Q: The target is a twin-arginine translocation (Tat) pathway signal sequence protein from Halarchaeum, possibly just one domain of it: MDRRTFLARGAGLAGLCGLAGCLGASADAAPVLVASSDVDFDDAGALVVEAVVSNVEPDPYAATVVFGPEIDGGTRERTADVTLDPNSTRVVRATYDDVRRADAPSVTPHVSLRDVRRVRGQ

The starting binder is a nanobody: QLQLVESGGGLVQAGGSMRLSCAASGSIFYEKMGWHRQAPGKQRELVAAIGLDSTTYDDSVKGRFTISRDNTKNTVYLQMNSLKVEDTAVYYCARLGFASTSVKYWGQGTQVTVSS

Backbone model:
Amino acid sequence: MDRRTFLARGAGLAGLCGLAGCLGASADAAPVLVASSDVDFDDAGALVVEAVVSNVEPDPYAATVVFGPEIDGGTRERTADVTLDPNSTRVVRATYDDVRRADAPSVTPHVSLRDVRRVRGQ
Amino acid sequence: QLQLVESGGGLVQAGGSMRLSCAASGSIFYEKMGWHRQAPGKQRELVAAIGLDSTTYDDSVKGRFTISRDNTKNTVYLQMNSLKVEDTAVYYCARLGFASTSVKYWGQGTQVTVSS
């Protein structure tokens, strides 16, 4: 977690787009981002895809994490809905029990976000 | 490919202290990192690991060793206090798997020798 970049976020643009539309109109920084993704095989030998997802805003956000790893040339999509506290980072994982280390699969990770939205406290 | 280079090893008297450093060629901010050691005639064993929010230690070093990192320098440290002769080993920095105990990348190793 690194807070040094928070000063660069587009806090000053709220007046241009109205309150209800500011997230979609502001292009200064994405409020939620995939900070890192990786693949591993757990001790049981199953493929695990990991995403580190960060909410860089002072408001809580919700998003859908889309895991779309390419496994031996085919994409196997899974999704997870998450909520992210203000200024927080969350680790999200998808386990593919039928994709085995012992089978030496070719895996290319791909993780993205969709349906990113501010969560109102009320 | 991530490269890991250890430094800070050498000769130290029992009861002394030493800090090992491991410089990484790229960002380690979100990575699980660890220190392993291999004593003469023994298998390489995990000594300490540091993840995003957690640290773990082998029972033989708890209370004496501290793993830490400086993400702005891409460096992992192992502070070793109250050193014992049985701590004599080659110490390896490692990037670990997030879901397993396996090592993805090994450093070159640095010798630590604790004299009585």

How does it sit?

A: All structures and outcomes here are computed predictions, untested by experiment. Numbering is sequential along each chain.

The binder's CDR3 loop lies against an acidic target strand. Its F98 rests on target D38, V39, D40, V48, E50 and R93, and binder F98, A99 and S100 make backbone hydrogen bonds to target D40. Binder R95 forms a salt bridge with target D38, which also lies near the like-charged binder E31. In CDR1, Y30 covers target A35, S36 and V52.

Q: What does the binder replacement D53E do to predicted affinity?

A: It leaves it about unchanged. In CDR2, D53 has no consistent contact, while the longer glutamate reaches target V91 without evident benefit. The starting design remains the current lead.

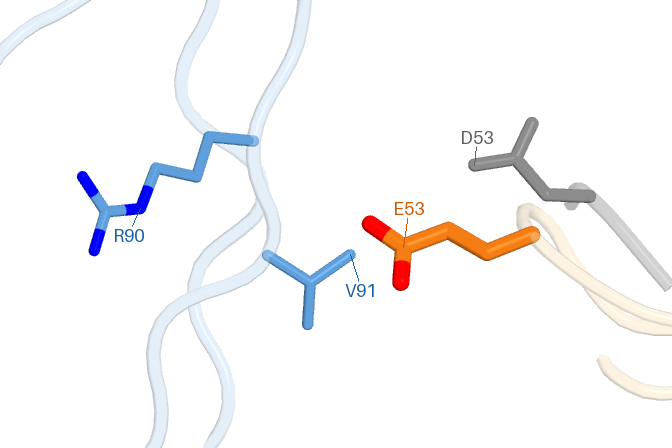
D53E beside target R90 and V91, with the old side chain gray, the new one orange and target residues blue. Throughout, dashed lines are the polar contacts of just the one model drawn; the discussion ignores those that don't recur across predictions.

Q: Up, down or flat: predicted binding after G97V?

A: Sharply down. G97 in CDR3 only grazes target D40, and the mutant has no reliable placement. A branched valine may crowd the loop or restrict its backbone.

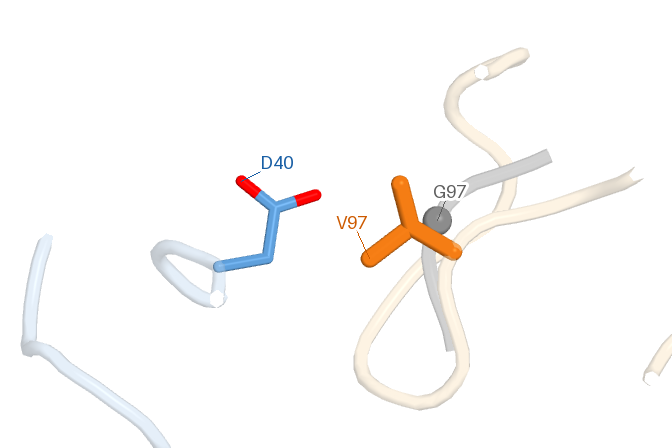
G97V beside target D40.

Q: Would you expect F29N with M33F to help the binder engage?

A: No, it should greatly hinder engagement. Neither CDR1 residue steadily touches the target, so contacts don't explain why the pose becomes uncertain. They may support the binder's own shape.

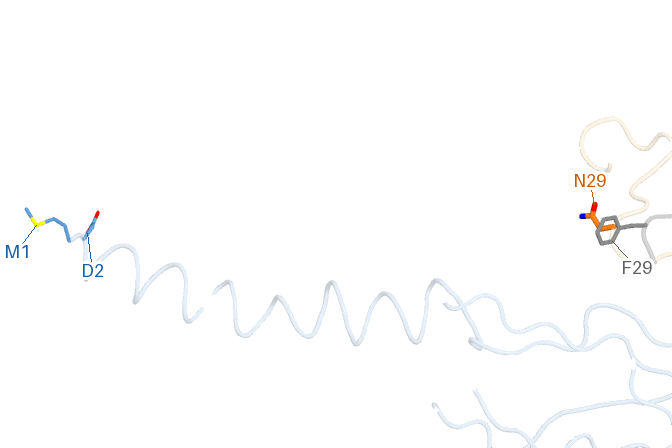
F29N near target M1 and D2.

Q: Is S102N with K104N a predicted gain, loss or neutral for binding?

A: A large loss. In CDR3, S102 brushes target D40 and K104 hydrogen-bonds to the backbone of target V39. The mutant finds no convincing pose, perhaps because it gives up a positive charge beside an acidic surface, though either replacement could be responsible.

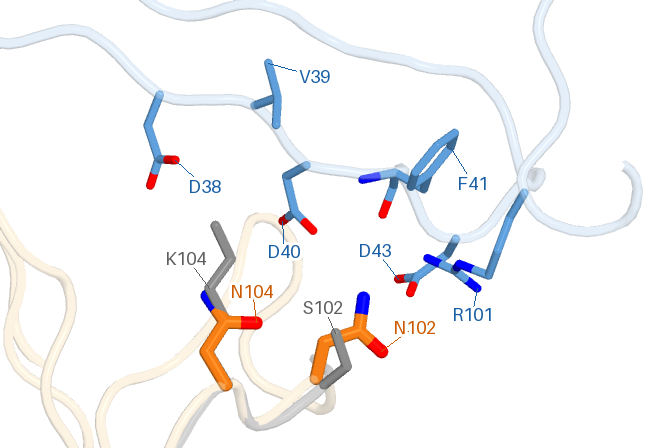
S102N and K104N, overlaid on the earlier pose near target D38, V39 and D40.

Q: Would R95H with S100Q likely compromise the binder's hold?

A: Yes, a severe weakening is predicted, with no dependable pose. Histidine is shorter and mostly neutral, a poor substitute in R95's salt bridge to target D38. Glutamine may be too long where S100 hydrogen-bonds to target D40 and lies against D42. Their effects can't be separated.

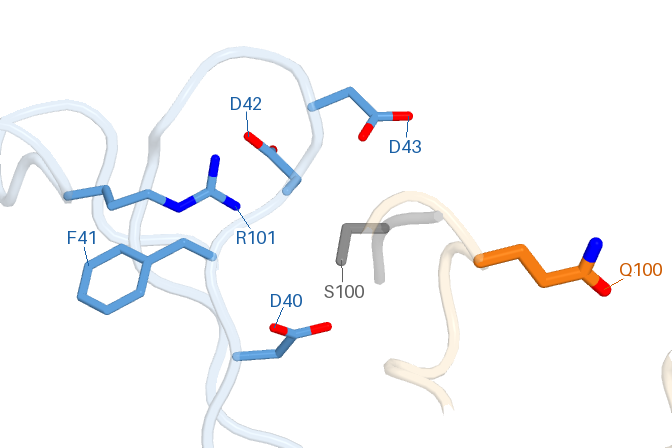
S100Q, overlaid on the earlier pose near target D40 and D42.

Q: Tell me what A99F does to modelled affinity.

A: It lowers it greatly. A99 fits against target D40, D42 and V48 while its backbone bonds to D40. The mutant cannot be placed confidently, suggesting that there is too little room for a ring.

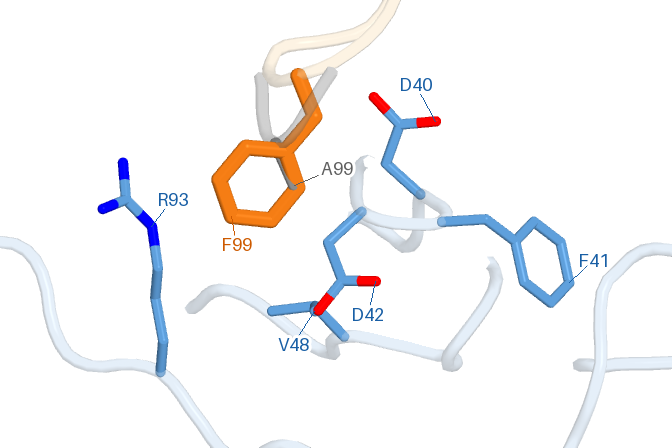
A99F among target D40, D42 and V48.

Q: Is computed binding up, down or flat after Y30S with A99K?

A: Far down, with no settled pose. Serine removes the ring covering target A35, S36 and V52. Lysine's charge might suit target D40 and D42, but its length may not fit alanine's place. Either could do the damage.

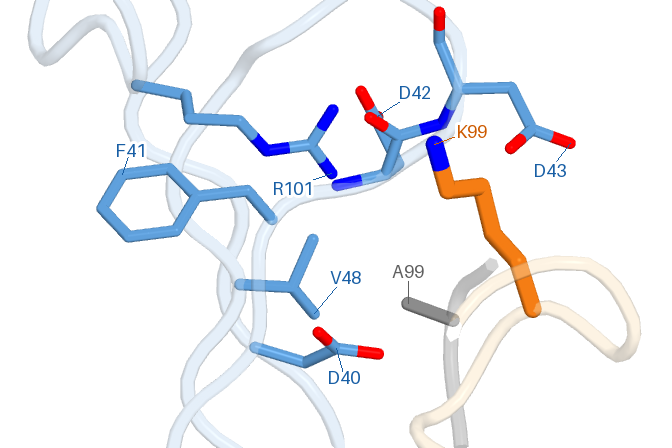
A99K, overlaid on the earlier pose near target D40, D42 and V48.

Q: Would you expect S100A to help?

A: No, it should hinder engagement, and the pose becomes doubtful. Alanine lacks the hydroxyl with which serine hydrogen-bonds to target D40. Since no bulk is added, that bond probably matters.

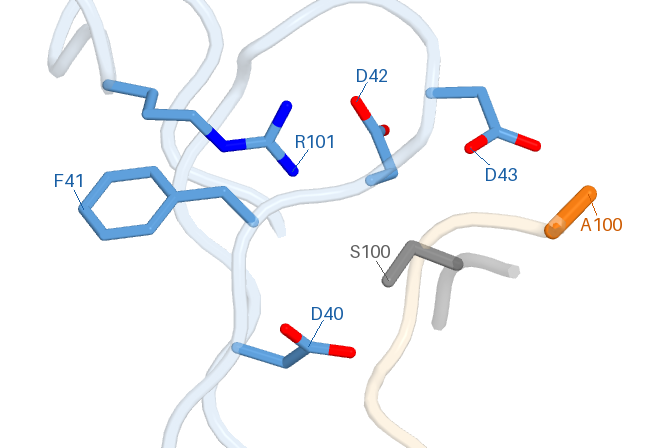
S100A, overlaid on the earlier pose near target D40 and D42.

Q: Label S100P with S102F as gain, loss or neutral.

A: A large predicted loss, leaving no clear binding mode. Proline has neither the hydroxyl nor the backbone NH that S100 can offer target D40. Phenylalanine adds bulk where S102 only skims that same aspartate, and may contribute too.

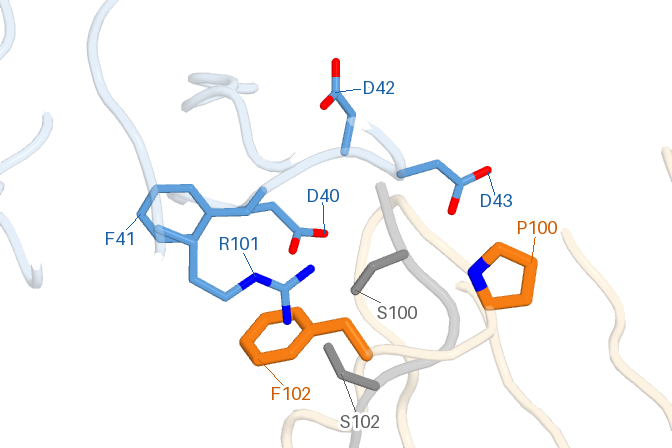
S100P and S102F near target D40, F41 and D42.

Q: Would L52Y with S102D likely loosen the hold?

A: Yes, the modelled hold is far weaker and the placement uncertain. L52 in CDR2 lightly touches target T89 and V91, where tyrosine may be too large. Aspartate at binder position 102 could also repel target D40.

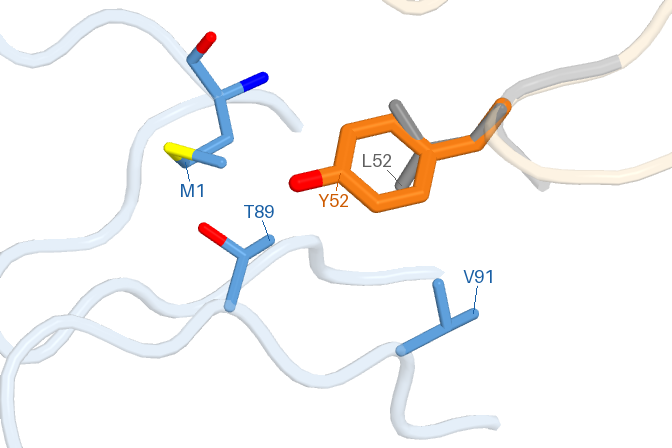
L52Y, overlaid on the earlier pose near target M1, T89 and V91.

Q: What do F29I and F98V together do to predicted affinity?

A: They lower it steeply, and no trustworthy pose emerges. F29 has no regular target partner, whereas F98 spans the patch around target V48. Shrinking that ring to valine is the likelier cause, though this pair doesn't isolate it.

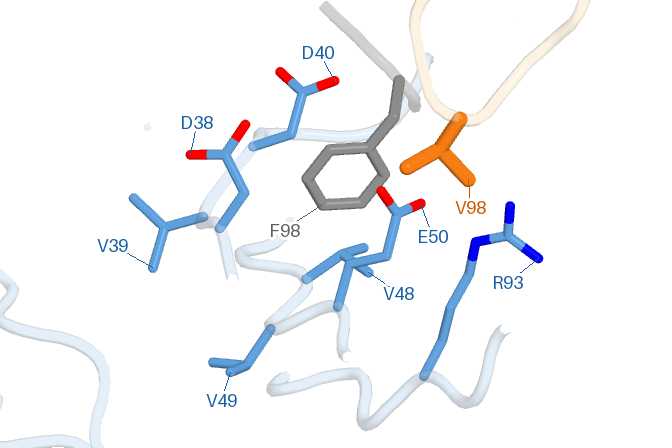
F98V against target D38, D40, V48, E50 and R93.

Q: Up, down or flat after S100L with S102I?

A: Predicted binding is down, and the mutant's position is unresolved. Both serines sit by target D40, with S100 hydrogen-bonded to it. Greasy side chains probably make poor neighbours for that carboxylate.

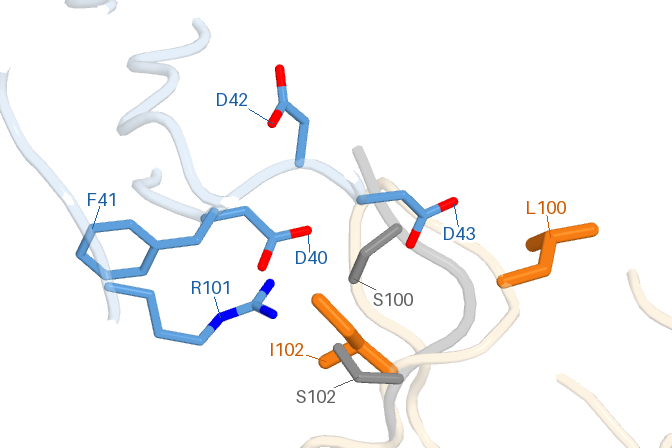
S100L and S102I, overlaid on the earlier pose near target D40 and D42.

Q: Would you expect L52I to improve engagement?

A: No, predicted engagement seems unaffected. Leucine grazes target T89 and V91, and the similarly hydrophobic isoleucine grazes target V52 and V91. The starting design is still the current lead.

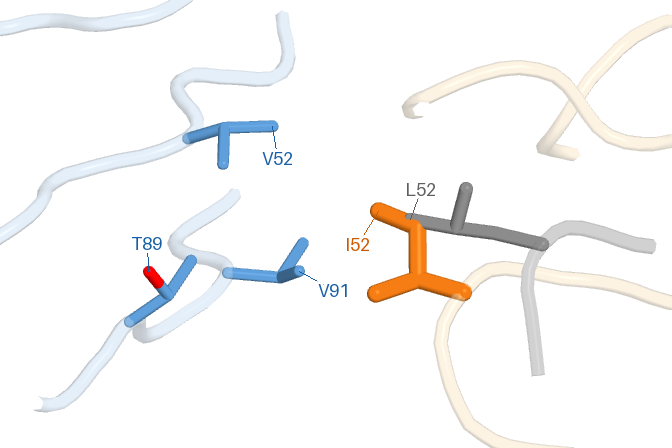
L52I near target V52, T89 and V91.

Q: How would you label G97A with T101G: gain, loss or neutral?

A: A predicted gain, and this mutant becomes the current lead. Position 97 still brushes target D40, while position 101 shifts its light contact from target D43 to D40. Binder L52 now settles against target V91. However, R95 loses its salt bridge to target D38, F98 its backbone bond to target D40, and A99 its packing against target V48.

Those contacts don't readily explain a gain. CDR3 may adopt a more favorable shape, with room at 97 for alanine though not valine, but neither replacement can be credited alone.

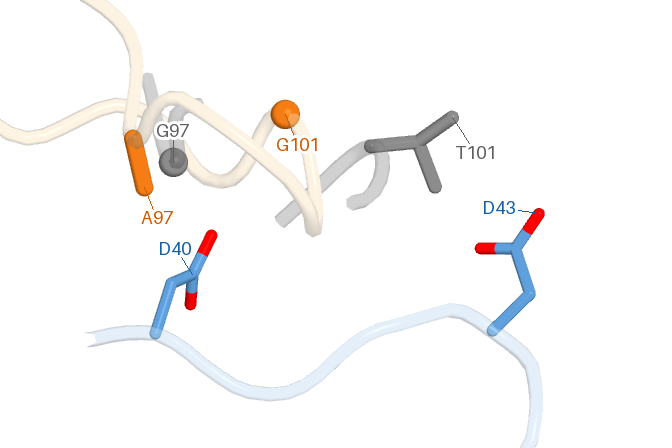
G97A and T101G near target D40 and D43.

Q: Would adding S54G likely compromise the hold?

A: Unlikely; the hold is predicted to tighten, making this the current lead. Neither serine nor glycine makes lasting target contact here. Elsewhere, binder D53 gains a salt bridge to target R93, and binder Y30 a backbone hydrogen bond to target R3. Glycine's flexibility may let CDR2 turn toward the target.

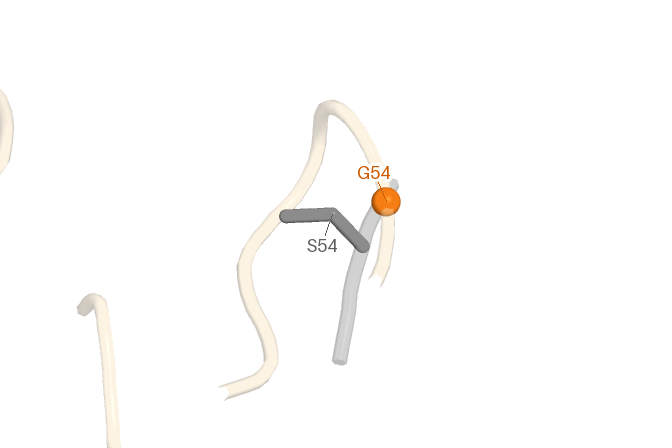
S54G, with no target residue close enough to draw.

Q: Tell me what G51S with D53E does to computed affinity.

A: It raises it, and both join the current lead. Position 51 has no steady contact before or after. E53 keeps the salt bridge to target R93 and adds packing against target V91, despite nearing the like-charged target E50. D53E alone is neutral in the starting design, so the benefit may depend on S51 or the altered loops.

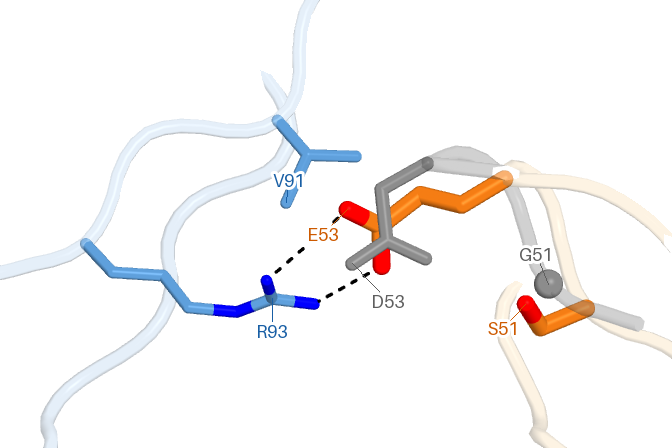
G51S and D53E near target V91 and R93.

Q: Up, down or flat: modelled binding after F98L?

A: Far down from the current lead, with no credible pose. F98 covers target D38, V39, D40, V48, E50 and R93. Leucine is also hydrophobic, so the ring's broad, flat shape appears to matter.

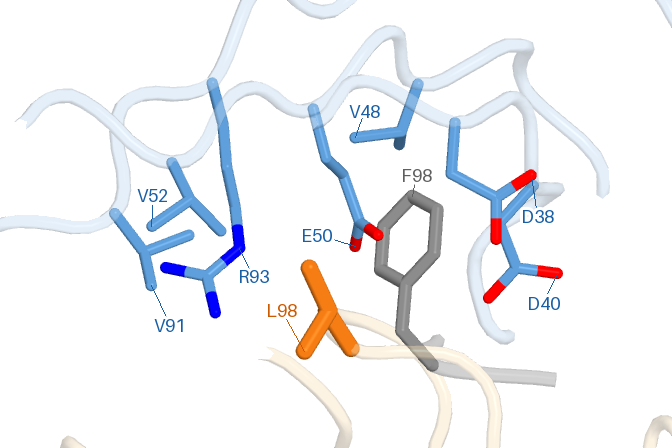
F98L among target D38, D40, V48, E50 and R93.

Q: Would you expect F98R with Y105V to help?

A: No, it should badly hinder engagement, and the placement is unreliable. Arginine might suit the target's acids, but it removes the ring and could repel target R93. Valine also cannot supply the hydrogen bond that Y105 in CDR3 makes while resting on target D2. Both may contribute.

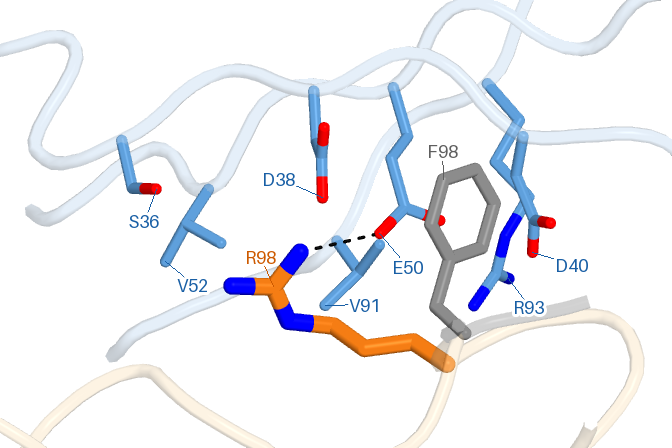
F98R near target D38, D40, E50 and R93.

Q: Which design comes out best overall?

A: The one carrying G51S, D53E, S54G, G97A and T101G: QLQLVESGGGLVQAGGSMRLSCAASGSIFYEKMGWHRQAPGKQRELVAAISLEGTTYDDSVKGRFTISRDNTKNTVYLQMNSLKVEDTAVYYCARLAFASGSVKYWGQGTQVTVSS

It is predicted to bind far better than the start, although confidence in its interface is only moderate.

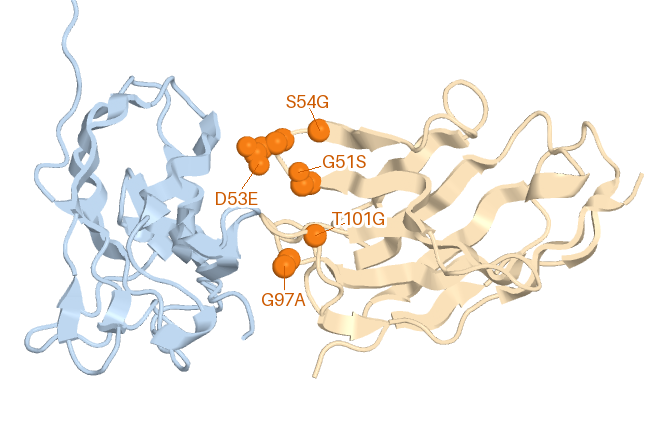
The final complex, with the target pale blue, the binder pale orange and side chains that differ from the start as orange spheres.

Q: What does this target want from a binder?

A: The predictions favor phenylalanine at binder position 98 over the patch around target V48, followed by a small alanine at 99 and a serine at 100, both hydrogen-bonding to target D40. Alongside, the aromatic Y30 covers target T5, A35, S36 and V52, and the aliphatic L52 meets target V52 and V91.

Complementary charges surround this core in the final model: binder E31 pairs with target R3, E53 with target R93, R95 with target D2, and K104 with target D38. Binder Y105 also hydrogen-bonds to target D2.

The predicted gains come from modest changes in CDR2 and on either side of positions 98 to 100. The predictions argue against replacing the F98 ring, removing the S100 hydroxyl, or putting bulky side chains at 97 or 99.